The target, a STAS/SEC14 domain-containing protein from Chloroflexota, offers a mostly helical surface on which greasy side chains lie among polar and charged ones. The chemical problem for a binder is to cover the greasy parts while leaving the polar groups with suitable partners.

Target sequence: MAYIEQNWLDDGRIVIYRLSSVMEKTWDEWGRMVMENLEKWPDDQPYLAVHELNAKGVGLTYAHSNHYDVFKVAITPRNQQEFEEMLESRPSLYVRLAIIVSRELSGQVIFKKAIQLQNEDPDARVIGKVFYDEDAGINWLRGFLAD

The starting design is a 67-residue minibinder with three helices: SEMRLGVLKFFIGILPKLIKRLVDAIKKGKSSEEIQEIIDEIKEDIKIIIALLFSDGDPEEILSNFN

Here is the predicted structure of the unmutated complex.
């Protein structure tokens, strides 16, 4: 059974995705949820997302499945082109990603590498950061709220 | 295994991107500290690749040594 949850904080200003499975259909659902929310997101507000990745083997599965093309967003390879096209059409949209990897050291290594390369974007519109504690990630994202 | 090979390919694919980042940092005149950080990342990536190539252990255990 695939497990992915979506929750909202701060009056809909922050979305949390809780991924508890490494099954392909869970990755597909995760990508669909992210793109649906990005398409609805107001242009005058940053997209602030927490990705809580606690599934066993999540880092190894990510590295195995996504070994070049997903460093910009920390989403699935199936979504990458759609995401890049969306960003090109919306130059005022900024993306900030808190990646929570609290379970496995391999995930911490893998997602740090993916996020470091993603943060090389010259215009810095997509910035991610790895945290080992969800509250730390949420607090980092709250720093980007206008008020 | 296929998992081990996929994980190995992930870290091999990172090398050219890190090398490009190093070349760009040198061209832009970044500080010696910034350049050394990129060099250290390249060294770490190579160490991970070597460990995945020549260790018989589980990829999870191998990678846990690099956090």
């Amino acid at each position: 059974m695939a497990y992915i949850e979506q929750n909202w904080l701060d009056d809909g200003r922050i979305v949390i995705y809780r991924l508890s499975s490494v099954m392909e259909k869970t990755w597909d659902e995760w990508g669909r949820m992210v793109m649906e929310n990005l398409e609805k997101w107001p242009d005058d507000q940053p997209y602030l997302a927490v990705h809580e990745l606690n599934a066993k083997g999540v880092g190894l599965t990510y590295a195995h499945s996504n070994h070049y093309d997903v460093f910009k967003v920390a989403i699935t390879p199936r979504n990458q082109q759609e995401f890049e096209e969306m960003l090109e059409s919306r130059p005022s949209l900024y993306v900030r990603l808190a990646i929570i990897v609290s379970r496995e050291l391999s995930g911490q290594v893998i997602f740090k590498k993916a996020i470091q390369l993603q943060n090389e974007d010259p215009d810095a519109r997509v910035i991610g950061k790895v945290f080992y504690d969800e509250d730390a990630g949420i607090n980092w994202l709250r720093g980007f709220l206008a008020d | 295994s296929e998992m081990r090979l996929g994980v190995l390919k992930f870290f091999i694919g990172i090398l050219p991107k890190l090398i490009k980042r190093l070349v760009d940092a040198i061209k832009k005149g970044k500080s010696s500290e910034e350049i050394q950080e990129i060099i250290d990342e390249i060294k770490e990536d190579i160490k991970i690749i070597i460990a995945l190539l020549f260790s018989d252990g589980d990829p999870e255990e191998i990678l846990s040594n690099f956090n």

Every structure and every effect on binding here comes from a prediction model, so each is a plausible estimate and none is a measurement. Each candidate adds mutations to the incumbent, the best binder so far, and is compared with it.

## Position 10

Problem: Binder Phe10, in helix 1, rests against the target's Ala63, His67 and Ile110. What does F10W do?

Solution: The modelled interaction gets stronger, and this candidate becomes the incumbent. Trp10 keeps target Ala63 and Ile110, adds Tyr62, Asn66 and Tyr68, and hydrogen-bonds to the backbone of His67. The larger ring probably fills this patch more completely, and it brings an NH group that phenylalanine lacks.

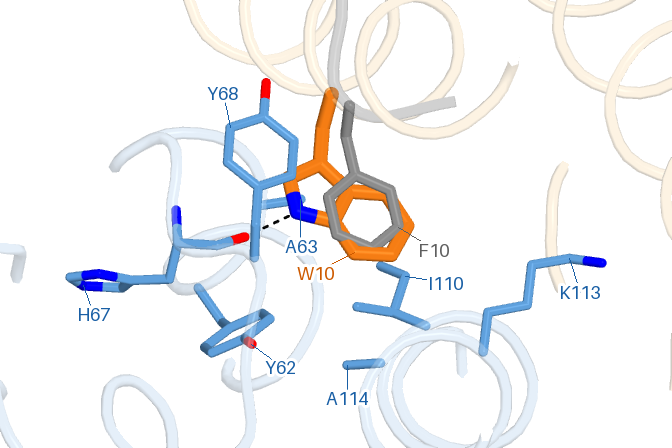
F10W, with the old side chain in gray, the new one in orange and target residues, including Tyr62, Ala63, His67 and Ile110, in blue. These views use one predicted model apiece and draw its polar contacts as dashes; the text goes by what most predictions agree on, which may be fewer bonds.

## Position 14

Problem: One turn along, binder Ile14 touches target Tyr68 and Leu117. How does I14Y fare?

Solution: Predicted binding is about the same, so Ile14 stays. Tyr14 keeps those neighbours, leans on target Lys113 and hydrogen-bonds to its backbone. The contacts do not explain why this brings no gain.

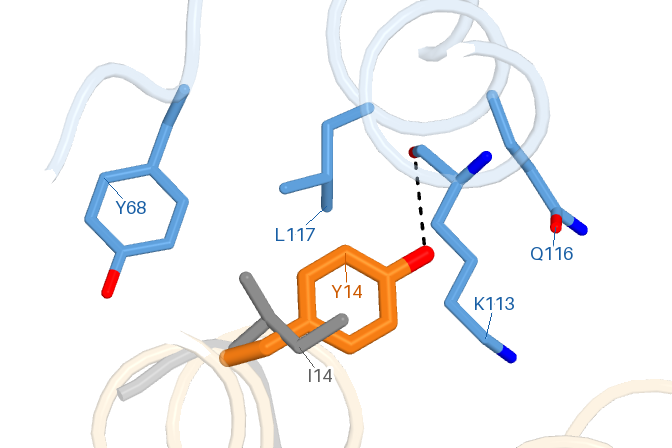
I14Y beside target Tyr68, Lys113 and Leu117.

## Positions 18 and 64

Problem: Binder Leu18 lies against target Leu117, while Ser64, in helix 3, has no steady partner. What follows from L18E with S64D?

Solution: The candidate is a poorer predicted binder and is dropped. Glu18 trades the leucine contact for a salt bridge to target Lys113, and Asp64 only grazes Ser106. Lost hydrophobic contact may outweigh the new charge pair, though either mutation could be responsible.

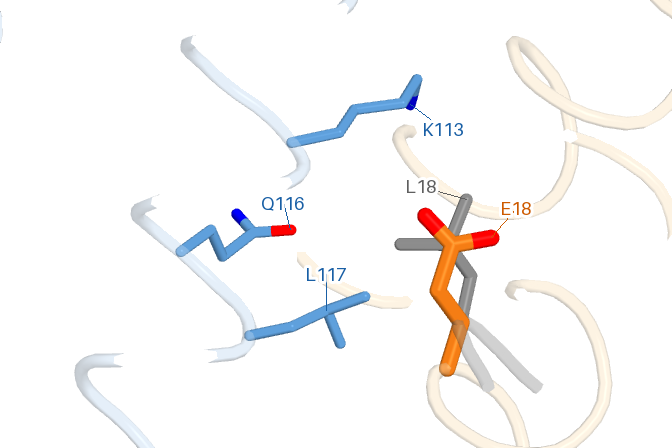
L18E with target Lys113, Gln116 and Leu117.

## Position 60

Problem: Binder Glu60, in helix 3, hydrogen-bonds to both the side chain and backbone of target Ser106. What is the effect of E60I?

Solution: It is predicted to weaken binding greatly, and Glu60 is kept. Ile60 lies against target Lys56, Gly57 and Leu60 instead. A hydrocarbon side chain cannot hydrogen-bond to the target's Ser106, and the new packing apparently falls well short of compensating.

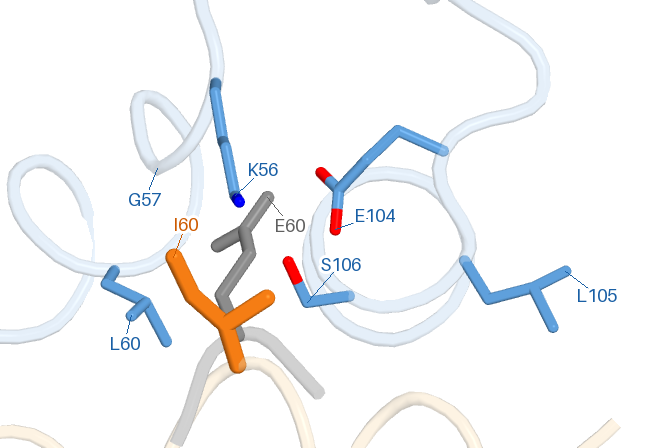
E60I among target Lys56, Gly57, Leu60 and Ser106.

## Position 21

Problem: Binder Arg21, in helix 1, forms a salt bridge with target Glu120. What happens with R21L?

Solution: The prediction hardly moves, and the incumbent stands. Leu21 lies against target Gln116 and Glu120, while binder Glu41 gains a salt bridge to target Lys112. The original bridge seems dispensable, perhaps because these contacts offset its loss.

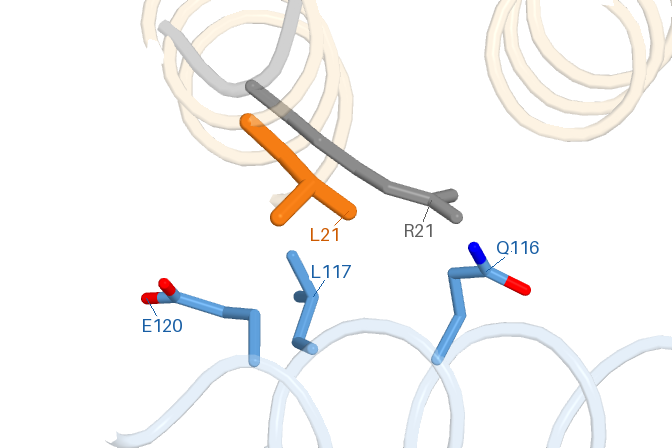
R21L near target Gln116, Leu117 and Glu120.

## Positions 18 and 67

Problem: Binder Leu18 touches target Leu117, and the binder's terminal Asn67 brushes Leu105, Gln108 and Val109. How does L18Q with N67A compare?

Solution: This candidate comes out ahead in the prediction and becomes the incumbent, carrying Trp10, Gln18 and Ala67. Gln18 keeps target Leu117 and hydrogen-bonds to Gln116, while Ala67 settles against Leu105. Glutamine plausibly suits a border between greasy and polar surface, but the credit cannot be divided. Elsewhere, binder Ile14 and Lys17 reach target Val70 and Arg21 bonds to Gln116, while Trp10 loses its backbone hydrogen bond.

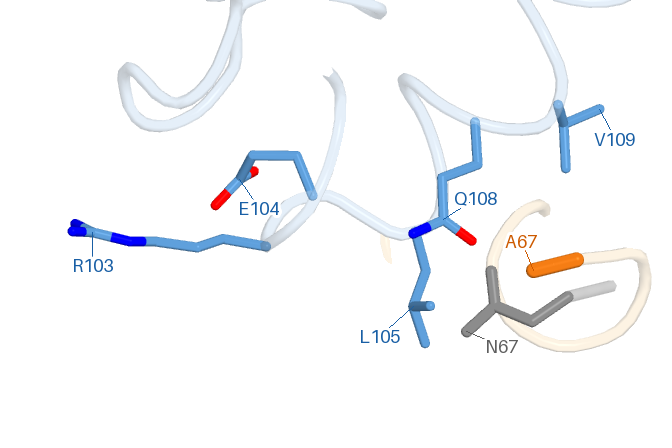
N67A beside target Leu105, Gln108 and Val109.

## Positions 60 and 64

Problem: Binder Glu60 bonds to target Ser106 but sits near the like-charged Glu104, and binder Ser64 now touches target Leu105. What do E60T and S64I do together?

Solution: The modelled interaction gets weaker, so neither is kept. Thr60 makes only glancing contact with target Leu60 and Ser106, and Ile64 stays on Leu105. Threonine is probably too short to preserve the hydrogen bonds, although Ile64 may share the blame.

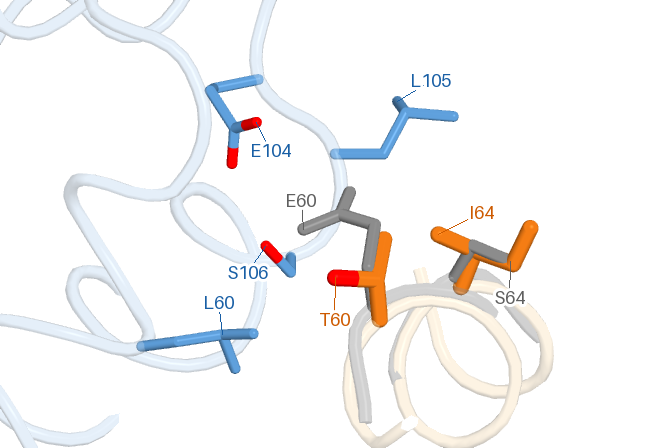
E60T and S64I with target Leu60, Glu104, Leu105 and Ser106.

## Position 41

Problem: Binder Glu41, in helix 2, pairs with target Lys113 and touches Gln116. What comes of reversing its charge with E41R?

Solution: The candidate falls far behind in the prediction and is discarded. The binder shifts, Arg41 meets target His67 and Asp69, and helix 1 loses contacts with target Val70 and Leu117. Replacing attraction to Lys113 with repulsion likely unsettles the original arrangement.

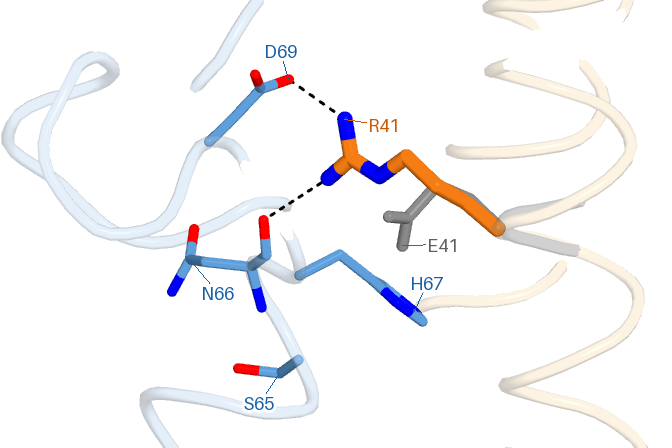
E41R near target His67 and Asp69, with the old binder laid onto the new pose.

## Position 60 again

Problem: Binder Glu60 still bonds to target Ser106 alongside the negative Glu104. How does E60H do?

Solution: The two designs are roughly level in the prediction, and Glu60 remains. His60 hydrogen-bonds to both target Ser106 and Glu104. Keeping a bond to Ser106 may be why histidine is tolerated where isoleucine is not. Removing the charge clash brings no net gain, possibly because binder Ile14 and Lys17 also lose target Val70.

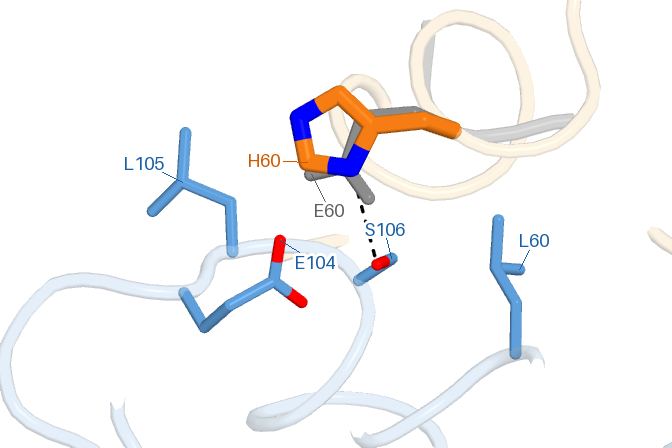
E60H next to target Glu104 and Ser106.

## Position 63

Problem: Binder Leu63, in helix 3, nestles against target Ser106 and Ile110. What does L63Y change?

Solution: It is predicted to weaken binding, and leucine stays. Tyr63 touches target Leu60, Leu105, Ser106 and Val109 but leaves Ile110, while binder Pro59 and Ser64 lose their contacts. The ring may be too bulky to let helix 3 sit as before.

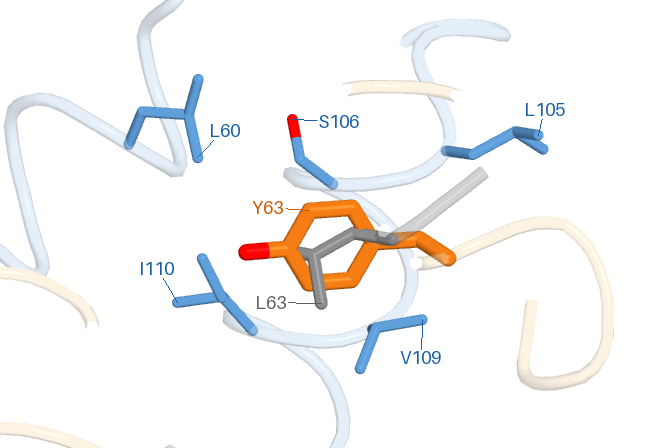
L63Y among target Leu60, Leu105, Ser106, Val109 and Ile110.

## Positions 21 and 34

Problem: Binder Arg21 now bonds to target Gln116 and touches Glu120, whereas Glu34, in helix 2, has no lasting contact. What about R21L with E34K?

Solution: Predicted binding is essentially unchanged, and the incumbent holds. Leu21 lies across target Gln116, Leu117 and Glu120, and Lys34 forms a salt bridge to Glu120. These gains may merely balance the losses, which include Arg21's hydrogen bond and binder Gln18's contact with target Leu117.

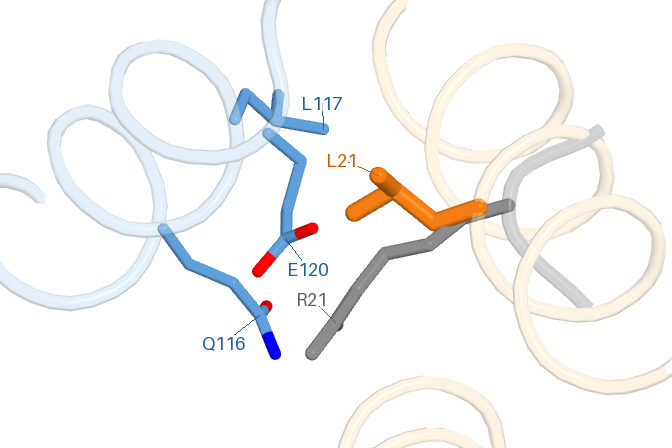
R21L against target Gln116, Leu117 and Glu120.

## Positions 10 and 18

Problem: Binder Trp10 contacts target Tyr62, Ala63, Val70, Ile110 and Ala114, while Gln18 bonds to target Gln116 and touches Leu117. What happens when W10F and Q18L restore the starting residues?

Solution: The result is a poorer predicted binder, so Trp10 and Gln18 stay. Phe10 reaches only target Ala63, Tyr68 and Ile110, and Leu18 keeps Leu117 without the hydrogen bond. This agrees with the earlier advantage of tryptophan, but it does not isolate glutamine's contribution.

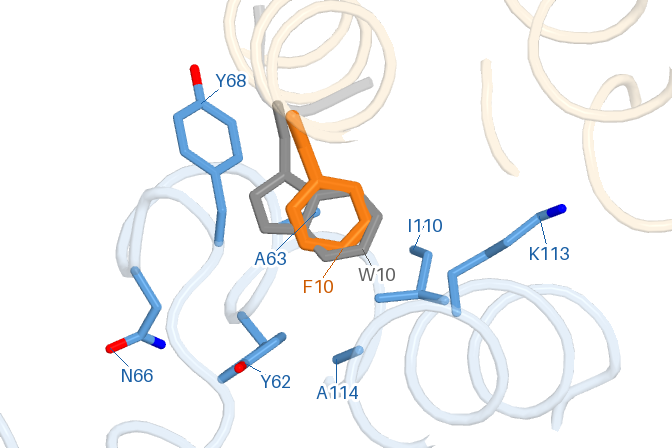
W10F with target Tyr62, Ala63, Tyr68, Ile110 and Ala114.

## Position 32

Problem: Binder Ser32, in helix 2, makes no steady contact with the target. What does S32K do?

Solution: The modelled interaction stays much as it is, and the mutation is not adopted. Lys32 finds no partner either, presumably because it lies too far from the target.

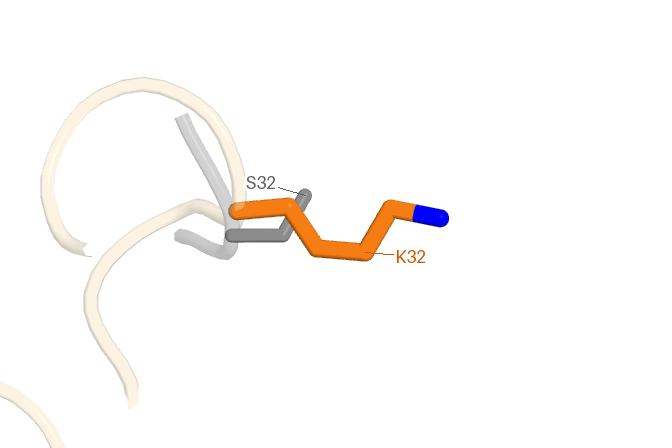
S32K, with no target residue close enough to be drawn.

## Positions 41 and 60

Problem: Binder Glu41 pairs with target Lys113, and binder Glu60 bonds to target Ser106. How do E41Y and E60W fare together?

Solution: The modelled interaction gets much weaker, and both glutamates are retained. Tyr41 touches target Gln116 and makes a backbone hydrogen bond with Lys113, but the salt bridge is gone. Trp60 bonds to target Glu104 and lies against Lys56, Leu60 and Leu105, leaving Ser106. Either loss could explain the drop, as each also accompanies a costly single mutation.

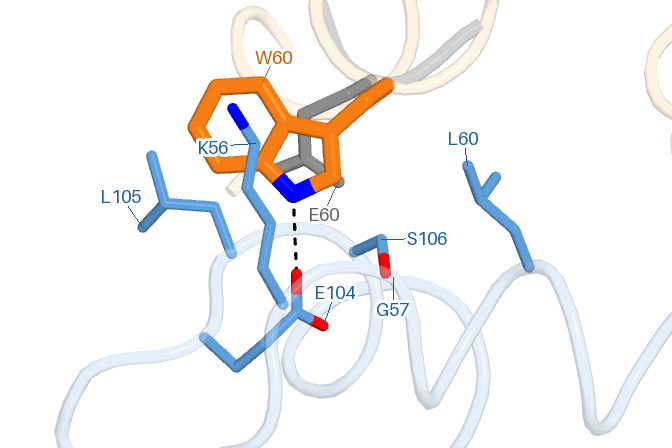
E60W among target Lys56, Leu60, Glu104, Leu105 and Ser106.

## Position 48

Problem: Binder Ile48, in helix 2, only skims target Val109 and Lys113. What is the effect of I48M?

Solution: This is a far poorer predicted binder, and it is set aside. Met48 sits against target Val109, but binder Phe11 loses target Lys113, and Ile14 and Lys17 lose Val70. The contacts hardly explain so large a drop; isoleucine may help hold the binder's own helices in place.

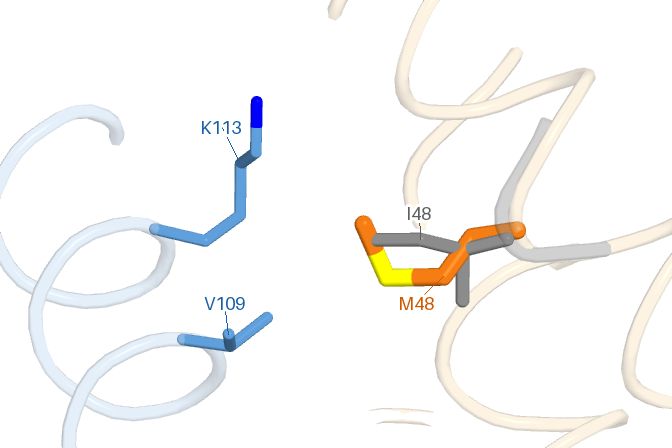
I48M beside target Val109 and Lys113.

## Positions 21 and 63

Problem: Binder Arg21 contacts target Gln116 and Glu120, and binder Leu63 rests on target Ser106 and Ile110. What follows from R21S with L63R?

Solution: The pair is predicted to weaken binding severely and is rejected. The model cannot place this binder with confidence, so no new contacts can be trusted. A charge beside the greasy target Ile110 is a plausible cause, though serine may also lose packing that arginine and leucine provide at position 21.

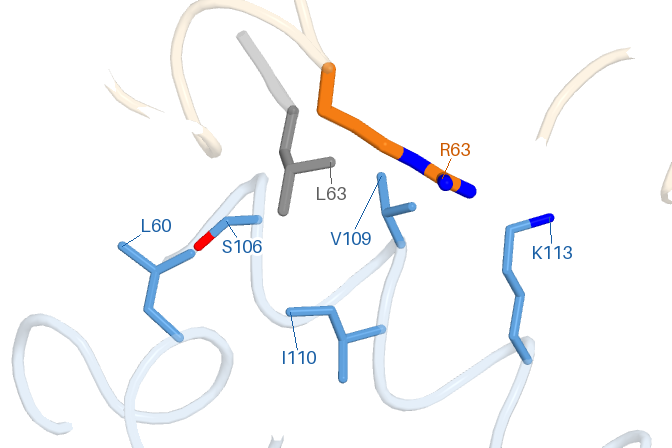
L63R near target Ser106, Val109 and Ile110, with the variant laid onto the earlier design's pose.

## Position 44

Problem: Binder Glu44, in helix 2, also forms a salt bridge with target Lys113. What does E44A do?

Solution: The candidate comes out behind in the prediction, so Glu44 stays. Ala44 has no steady partner, and binder Phe11 loses its contact with Lys113. The bridge appears to contribute even with other acidic binder residues nearby.

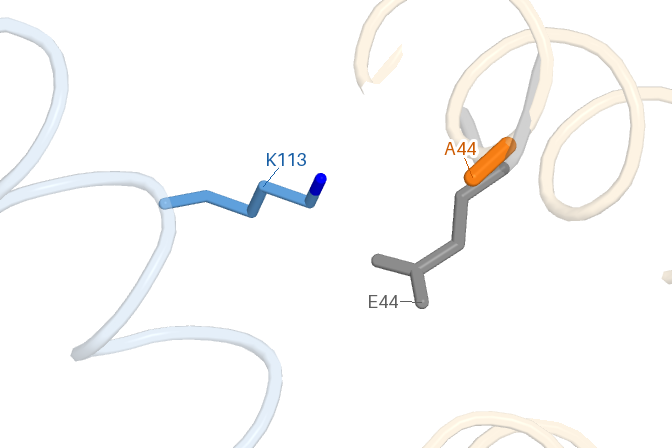
E44A and target Lys113.

## Positions 11 and 59

Problem: Binder Phe11, in helix 1, lies against target Ile110 and Lys113, and Pro59, in helix 3, touches target Leu60. How does F11L with P59W compare?

Solution: The modelled interaction gets far weaker, and neither mutation is kept. Leu11 just brushes target Lys113, and Trp59 finds no stable contact. Both positions give up hydrophobic packing, which likely matters, but their shares cannot be separated.

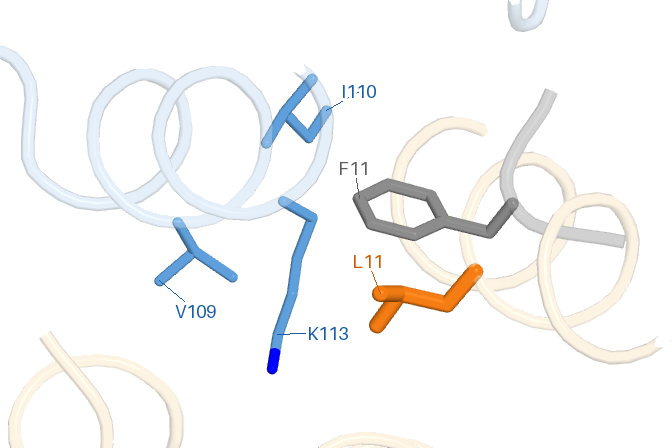
F11L near target Val109, Ile110 and Lys113.

## What this target wants

The best design overall carries F10W, L18Q and N67A. It is a far better predicted binder than the start, and its interface is modelled with confidence.

Final sequence: SEMRLGVLKWFIGILPKQIKRLVDAIKKGKSSEEIQEIIDEIKEDIKIIIALLFSDGDPEEILSNFA

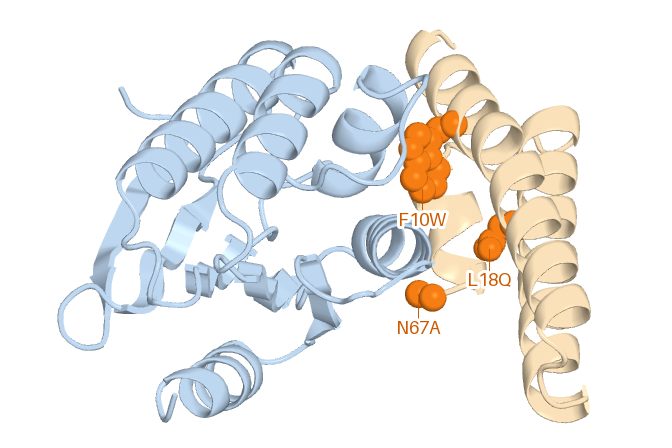
The final complex, with the target in pale blue, the binder in pale orange and the side chains that differ from the start as orange spheres.

The predictions favor a hydrophobic centre on the binder: tryptophan at position 10 against target Tyr62, Ala63, Val70, Ile110 and Ala114, with Phe11 and Leu63 also covering Ile110. Isoleucine is preferred to methionine at binder position 48. Binder Gln18, at target Gln116 and Leu117, and a small Ala67, at target Leu105, are favored as a pair.

Around that centre, the predictions favor acidic side chains at binder positions 41 and 44, facing target Lys113. Binder position 60 does best with a side chain that hydrogen-bonds to target Ser106, either glutamate or histidine. Positions 14, 21 and 32 tolerate some substitution without gain.

The changes to avoid, by these predictions, are a positive charge at binder position 41, loss of the acid at 44, a greasy side chain at 60 and a bulky ring at 63. Added contacts seldom pay here when they displace those with target Ser106, Ile110 or Lys113.